Side-chain edits to a minibinder against a Deinococcus HD-GYP protein

An arginine, charged at its tip and greasy along its stem, stood out from the largely hydrophobic binding site on this HD-GYP domain-containing protein from Deinococcus. The binder was a 90-residue miniprotein. All structures and effects described here came from computation, and none was measured in an experiment.

Target sequence: MNEYVPGQHSDRLPETFSLLSQAPDAIVQDTCDEAGIWMRQLLGRPVEGHECQVTLLALRLALEAGEVRTTQGIRQVIWAGMLHDIGKSAIDPRIINKPGGLTDQEQEIMRHHPSLGRRLASMAPGVDAEILTAINHHHERWDGQGYPAGLIGESIPMLARILKVADVYDALVTDRPYRPAWSTEEAVTYLMNHAGTDFDPRLVRVFVHQVLCTHGSQDSQFPEF

Starting binder: MTAKEFYKLFSENSEDVLEEVQKDYPSITVLSVDIEEGYVSAEIENEDGDTFEATVDTERFIKLLEQDNPDPEDVQKVLMFLVIFHAMQQ

In the starting model, that arginine, target R119, formed a salt bridge with D24 on binder helix 1. Binder helix 2 lay against target Q41, L42 and M123, while helix 3 ran from target M123 past R119 to the region around A90. Each trial made one edit to the template, meaning the best design up to that point, and was compared with it.

1. D to Y at position 68, in binder helix 2, gave a better predicted binder. The aspartate had made no steady contact, whereas the tyrosine lay against target W38 and P125, and binder L64 also reached W38. An aromatic ring probably suited these nonpolar surfaces better than a short, charged side chain. The edit was carried forward into the template.

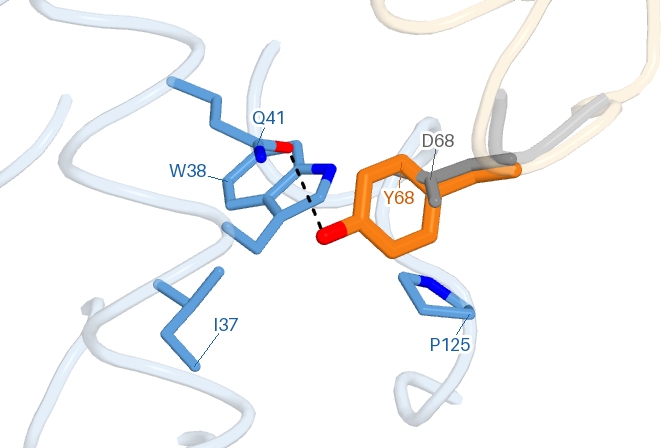
D to Y at position 68, with the old side chain in gray, the new one in orange, and target I37, W38, Q41 and P125 in blue. Dashes in these pictures mark polar contacts in a single prediction; the discussion ignores those that don't recur across predictions.

2. With L to R at position 64, also in helix 2, predicted affinity was lower. The leucine had rested on target W38 and L42. The arginine left W38, lay along Q41 and L42, and hydrogen-bonded to the L42 backbone. Elsewhere, gains included a salt bridge from binder E20 to target R119, but binder P70 and V75 lost target M123. The new polar contacts apparently did not repay the disturbed hydrophobic packing.

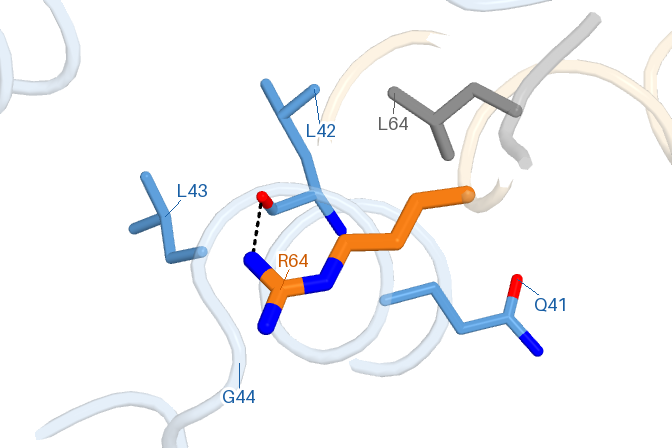
L to R at position 64 near target Q41, L42, L43 and G44, with the old binder overlaid on the new pose.

3. Changing Y to H at position 68 made a poorer predicted binder. Histidine kept target W38 but no longer reached P125, and binder R60 lost a hydrogen bond to the backbone of target L43. The smaller, more polar ring was probably a weaker match for this hydrophobic patch.

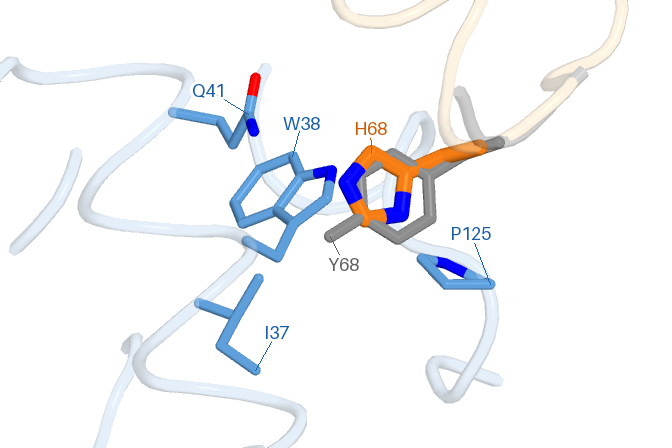
Y to H at position 68, shown with target I37, W38, Q41 and P125.

4. Y to L at position 68 left predicted affinity about the same. Leucine gave up target P125 but kept W38 and added I37 and Q41, while several neighbouring contacts were rearranged. Taken with the histidine result, this suggested that nonpolar contact around W38 mattered more than an aromatic ring as such. The template kept tyrosine.

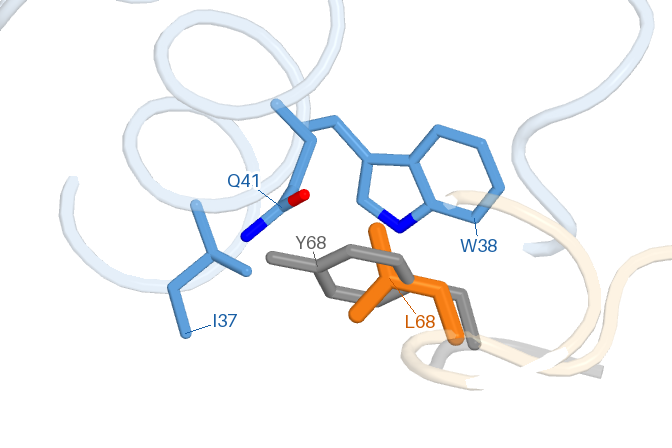
Y to L at position 68 beside target I37, W38 and Q41, with the old binder overlaid on the new pose.

5. After V to M at position 75, in helix 3, the design was predicted to bind about as tightly as before. Both side chains touched target M123, so the extra length found no new partner. Binder F61 gained target L120, while binder R60 lost its bond to the target L43 backbone. Valine stayed.

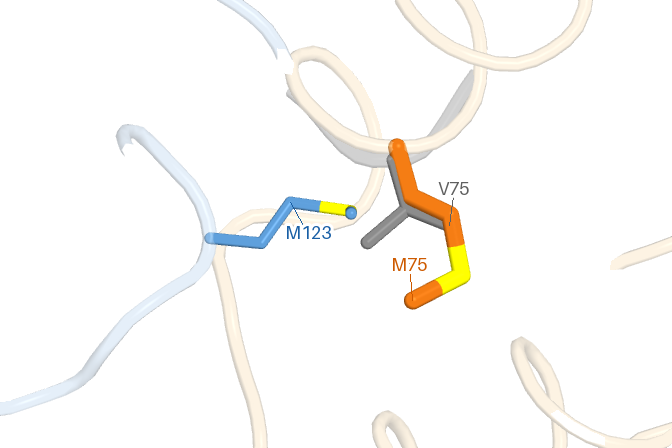
V to M at position 75 next to target M123.

6. The variant with V to L at position 78, a turn further along helix 3, was predicted to bind more weakly. Leucine met target R119, L120 and M123, just as valine had. Contacts elsewhere moved in both directions: binder L82 gained target L116, for example, while binder L64 lost target W38. The contacts gave no clear cause, though the larger side chain may have crowded a spot that valine already filled.

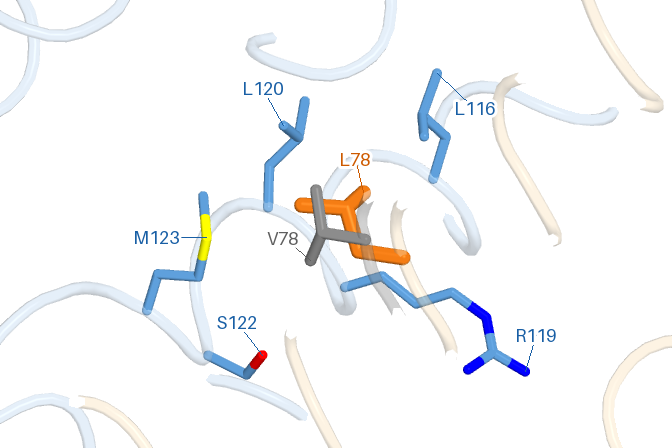
V to L at position 78 among target L116, R119, L120, S122 and M123.

7. D to H at position 24, in helix 1, produced a far poorer predicted binder. The salt bridge to target R119 disappeared, the histidine settled against target H112, and the pose shifted. Binder D74 paired with R119 instead, but the positive charge of binder K77 also came close to that arginine, and binder Q89 lost its hydrogen bonds to the target backbone. The aspartate had probably helped to position the whole binder as well as balancing a charge.

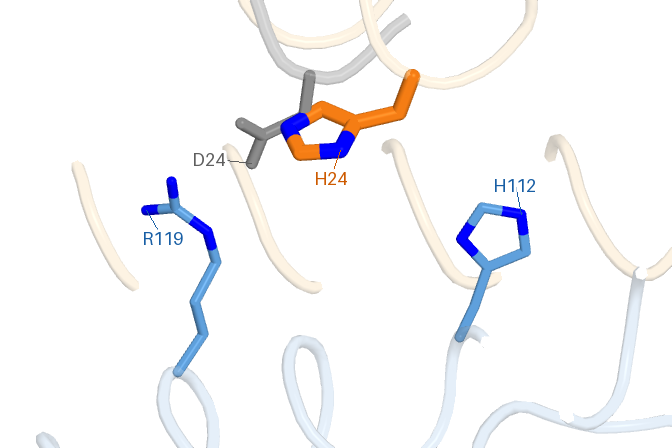
D to H at position 24, with target H112 and R119.

8. For P to F at position 70, in the loop between helices 2 and 3, predicted affinity was far lower. Proline had sat against target M123, but the variant could not be placed reliably on the target, so its contacts could not be read. Losing the rigidity of proline, adding a bulky ring, or both could have been responsible.

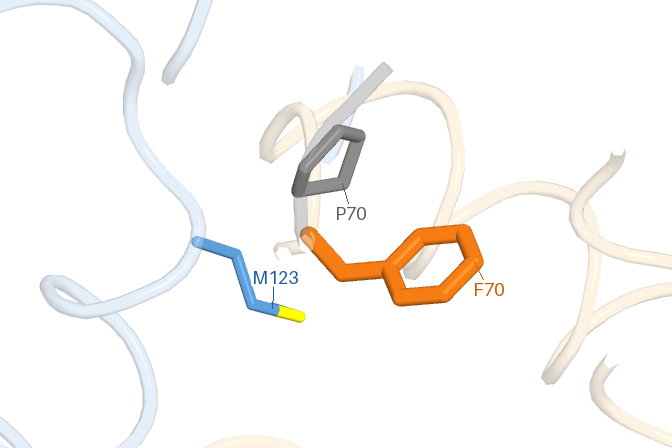
P to F at position 70 near target M123, with the variant superimposed on the earlier design's pose.

9. L to Y at position 82, in helix 3, made little difference to predicted affinity. Tyrosine leaned on target A90 as leucine had. Binder Y25 and F61 picked up target H112 and L120 respectively, while binder P70 lost target M123. There seemed to be room for a ring here but no clear benefit, and leucine was retained.

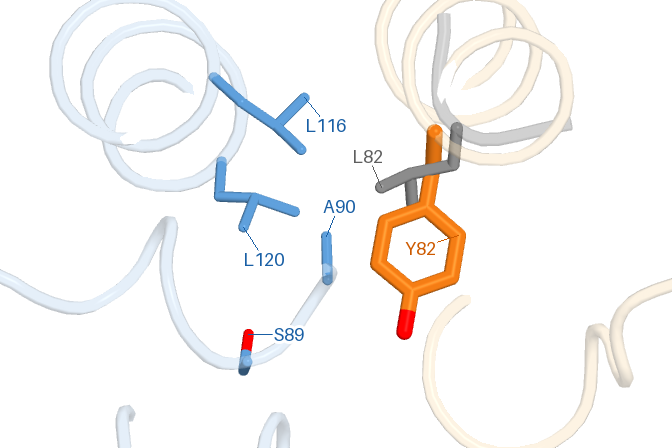
L to Y at position 82, shown with target S89, A90, L116 and L120.

10. With F to M at position 85, also in helix 3, the design was predicted to bind more weakly. The phenylalanine had nestled among target A90, I91, I109, H112 and L116, and methionine kept only H112. Although still hydrophobic, a thin, flexible chain apparently could not span this pocket as a broad ring did.

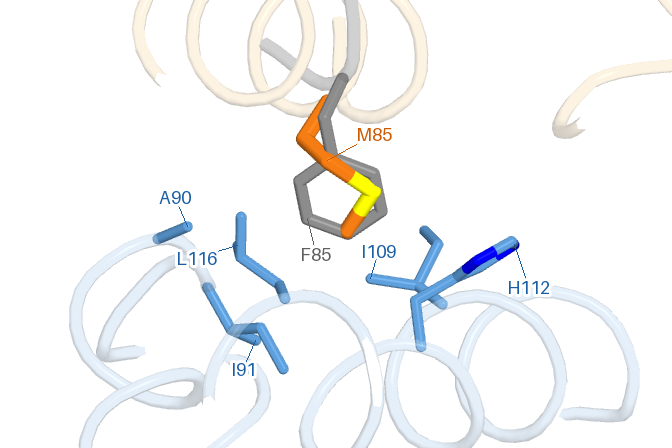
F to M at position 85 among target A90, I91, I109, H112 and L116.

11. R to E at position 60, in helix 2, lowered predicted affinity. In the template, the arginine hydrogen-bonded to the backbone of target L42 and L43 and lay against L43 and G44. Glutamate only grazed target Q41, and binder L64 lost target L42. The cost could have come from the missing contacts or from putting a negative charge near backbone carbonyl oxygens, and this trial alone could not separate the two.

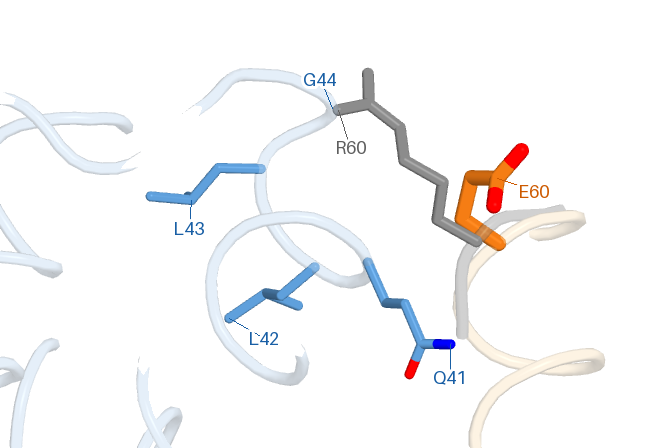
R to E at position 60 beside target Q41, L42, L43 and G44.

12. Q to R at position 89, near the end of helix 3, was predicted to make binding much weaker. Glutamine had hydrogen-bonded to the backbone of target A90 and D92 while fitting against I91 and I109. Arginine traded all of this for a salt bridge with D92. A charge pair at the end of a long, flexible side chain was probably a poor substitute for a closely fitted amide.

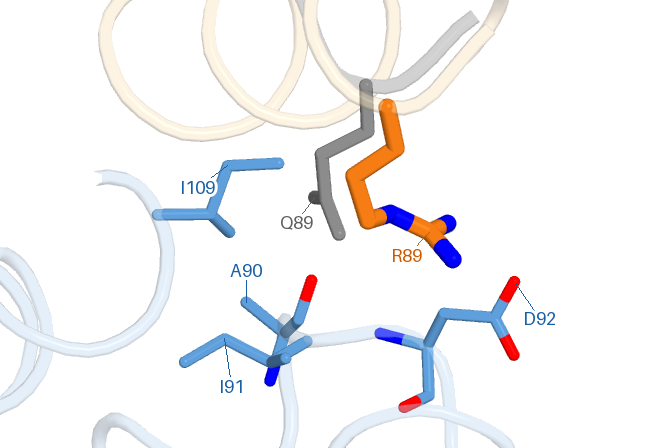
Q to R at position 89, with target A90, I91, D92 and I109.

13. Changing F to L at position 85 gave a poorer predicted binder. Leucine held on to target I109 and H112 but missed A90, I91 and L116, and new contacts from binder Y25, F61 and L82 did not compensate. As with methionine, the likely problem was an underfilled pocket.

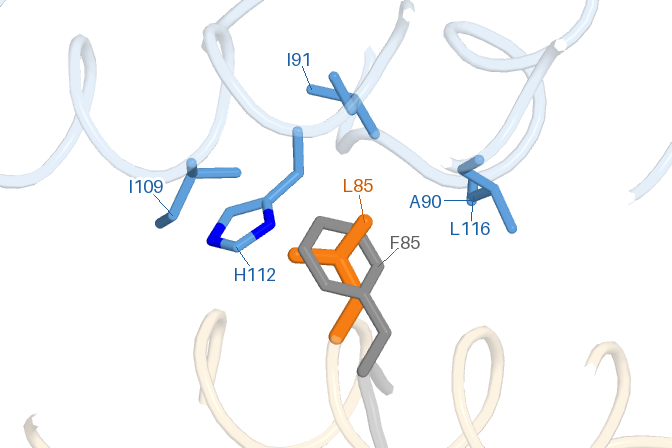
F to L at position 85 among target A90, I91, I109, H112 and L116.

14. After I to V at position 28, in a binder loop, predicted affinity was essentially unchanged. Neither side chain made steady contact with the target, so a small trim here presumably had little effect on the interface. Isoleucine stayed.

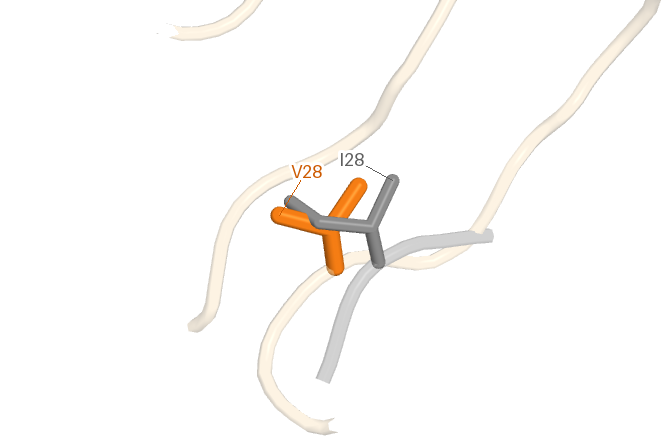
I to V at position 28, with no target residue near enough to be drawn.

15. F to W at position 81, in helix 3, yielded a comparable predicted binder. Either ring lay against target R119, and no other contact changed. The additional aromatic surface seemed to offer nothing useful, and the edit was not kept.

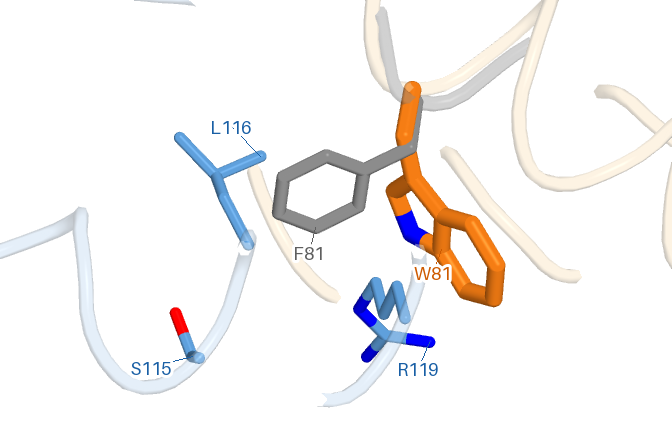
F to W at position 81 near target S115, L116 and R119.

16. The variant with R to A at position 60 was predicted to bind about as tightly as the template. Alanine touched target L42 but could not form the arginine's hydrogen bonds to the L42 and L43 backbone. Those bonds therefore looked dispensable, which pointed to the negative charge as the likelier trouble with glutamate in trial 11. The template kept arginine.

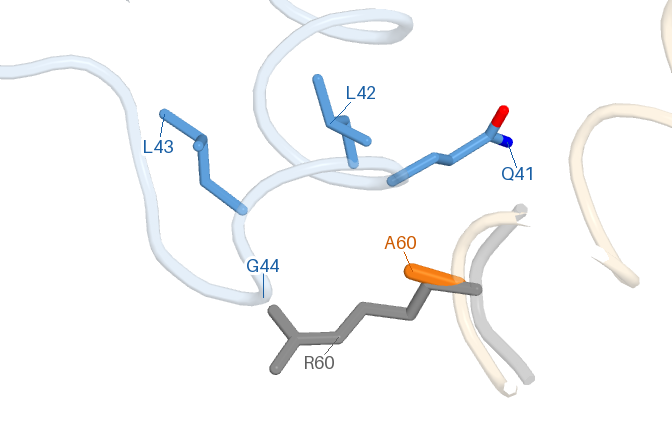
R to A at position 60 beside target Q41, L42, L43 and G44.

17. With F to S at position 81, predicted affinity was higher. Where the ring had rested on target R119, serine only brushed L116 and R119. The gains appeared elsewhere: binder Y25 met target H112, binder D74 met target S122, and binder M88 met target I109, although binder L64 lost target W38. Removing the ring may have let neighbouring residues settle closer than either phenylalanine or tryptophan allowed. This edit was carried forward.

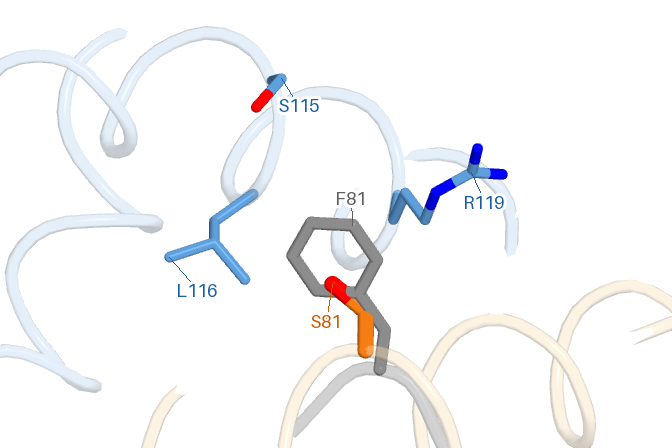
F to S at position 81 near target S115, L116 and R119.

The best design overall came from trial 17 and combined D to Y at position 68 with F to S at position 81. It was a far better predicted binder than the start, and its interface was modelled with confidence.

Final binder: MTAKEFYKLFSENSEDVLEEVQKDYPSITVLSVDIEEGYVSAEIENEDGDTFEATVDTERFIKLLEQYNPDPEDVQKVLMSLVIFHAMQQ

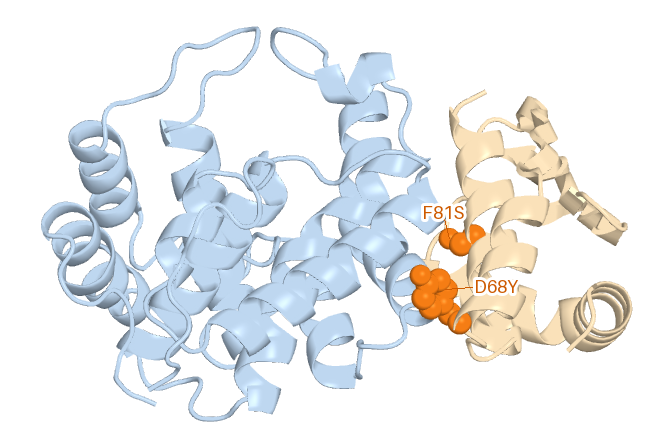
The whole final complex, with the target in pale blue, the binder in pale orange, and the side chains that differ from the start as orange spheres.

Around target R119, the predictions favored an acidic partner and little bulk. Binder D24 supplied the charge, joined by E20 in the final model, and a small serine at position 81 did better than an aromatic ring. At the end of helix 3, they favored phenylalanine at position 85 to fill the pocket between target A90 and L116, and glutamine at position 89 to bond to the backbone of target A90 and D92.

Across the rest of the site, the predictions favored well-fitted nonpolar contact: tyrosine or leucine at binder position 68 against target W38, leucine at 64 against target L42, and proline at 70 and valine at 78 against target M123. Binder positions 28, 75 and 82 tolerated the replacements tried, and position 60 accepted alanine. The edits to avoid, by these predictions, were histidine at 24, phenylalanine at 70 and arginine at 89 above all, followed by glutamate at 60, arginine at 64, histidine or aspartate at 68, leucine at 78 and the slimmer side chains at 85.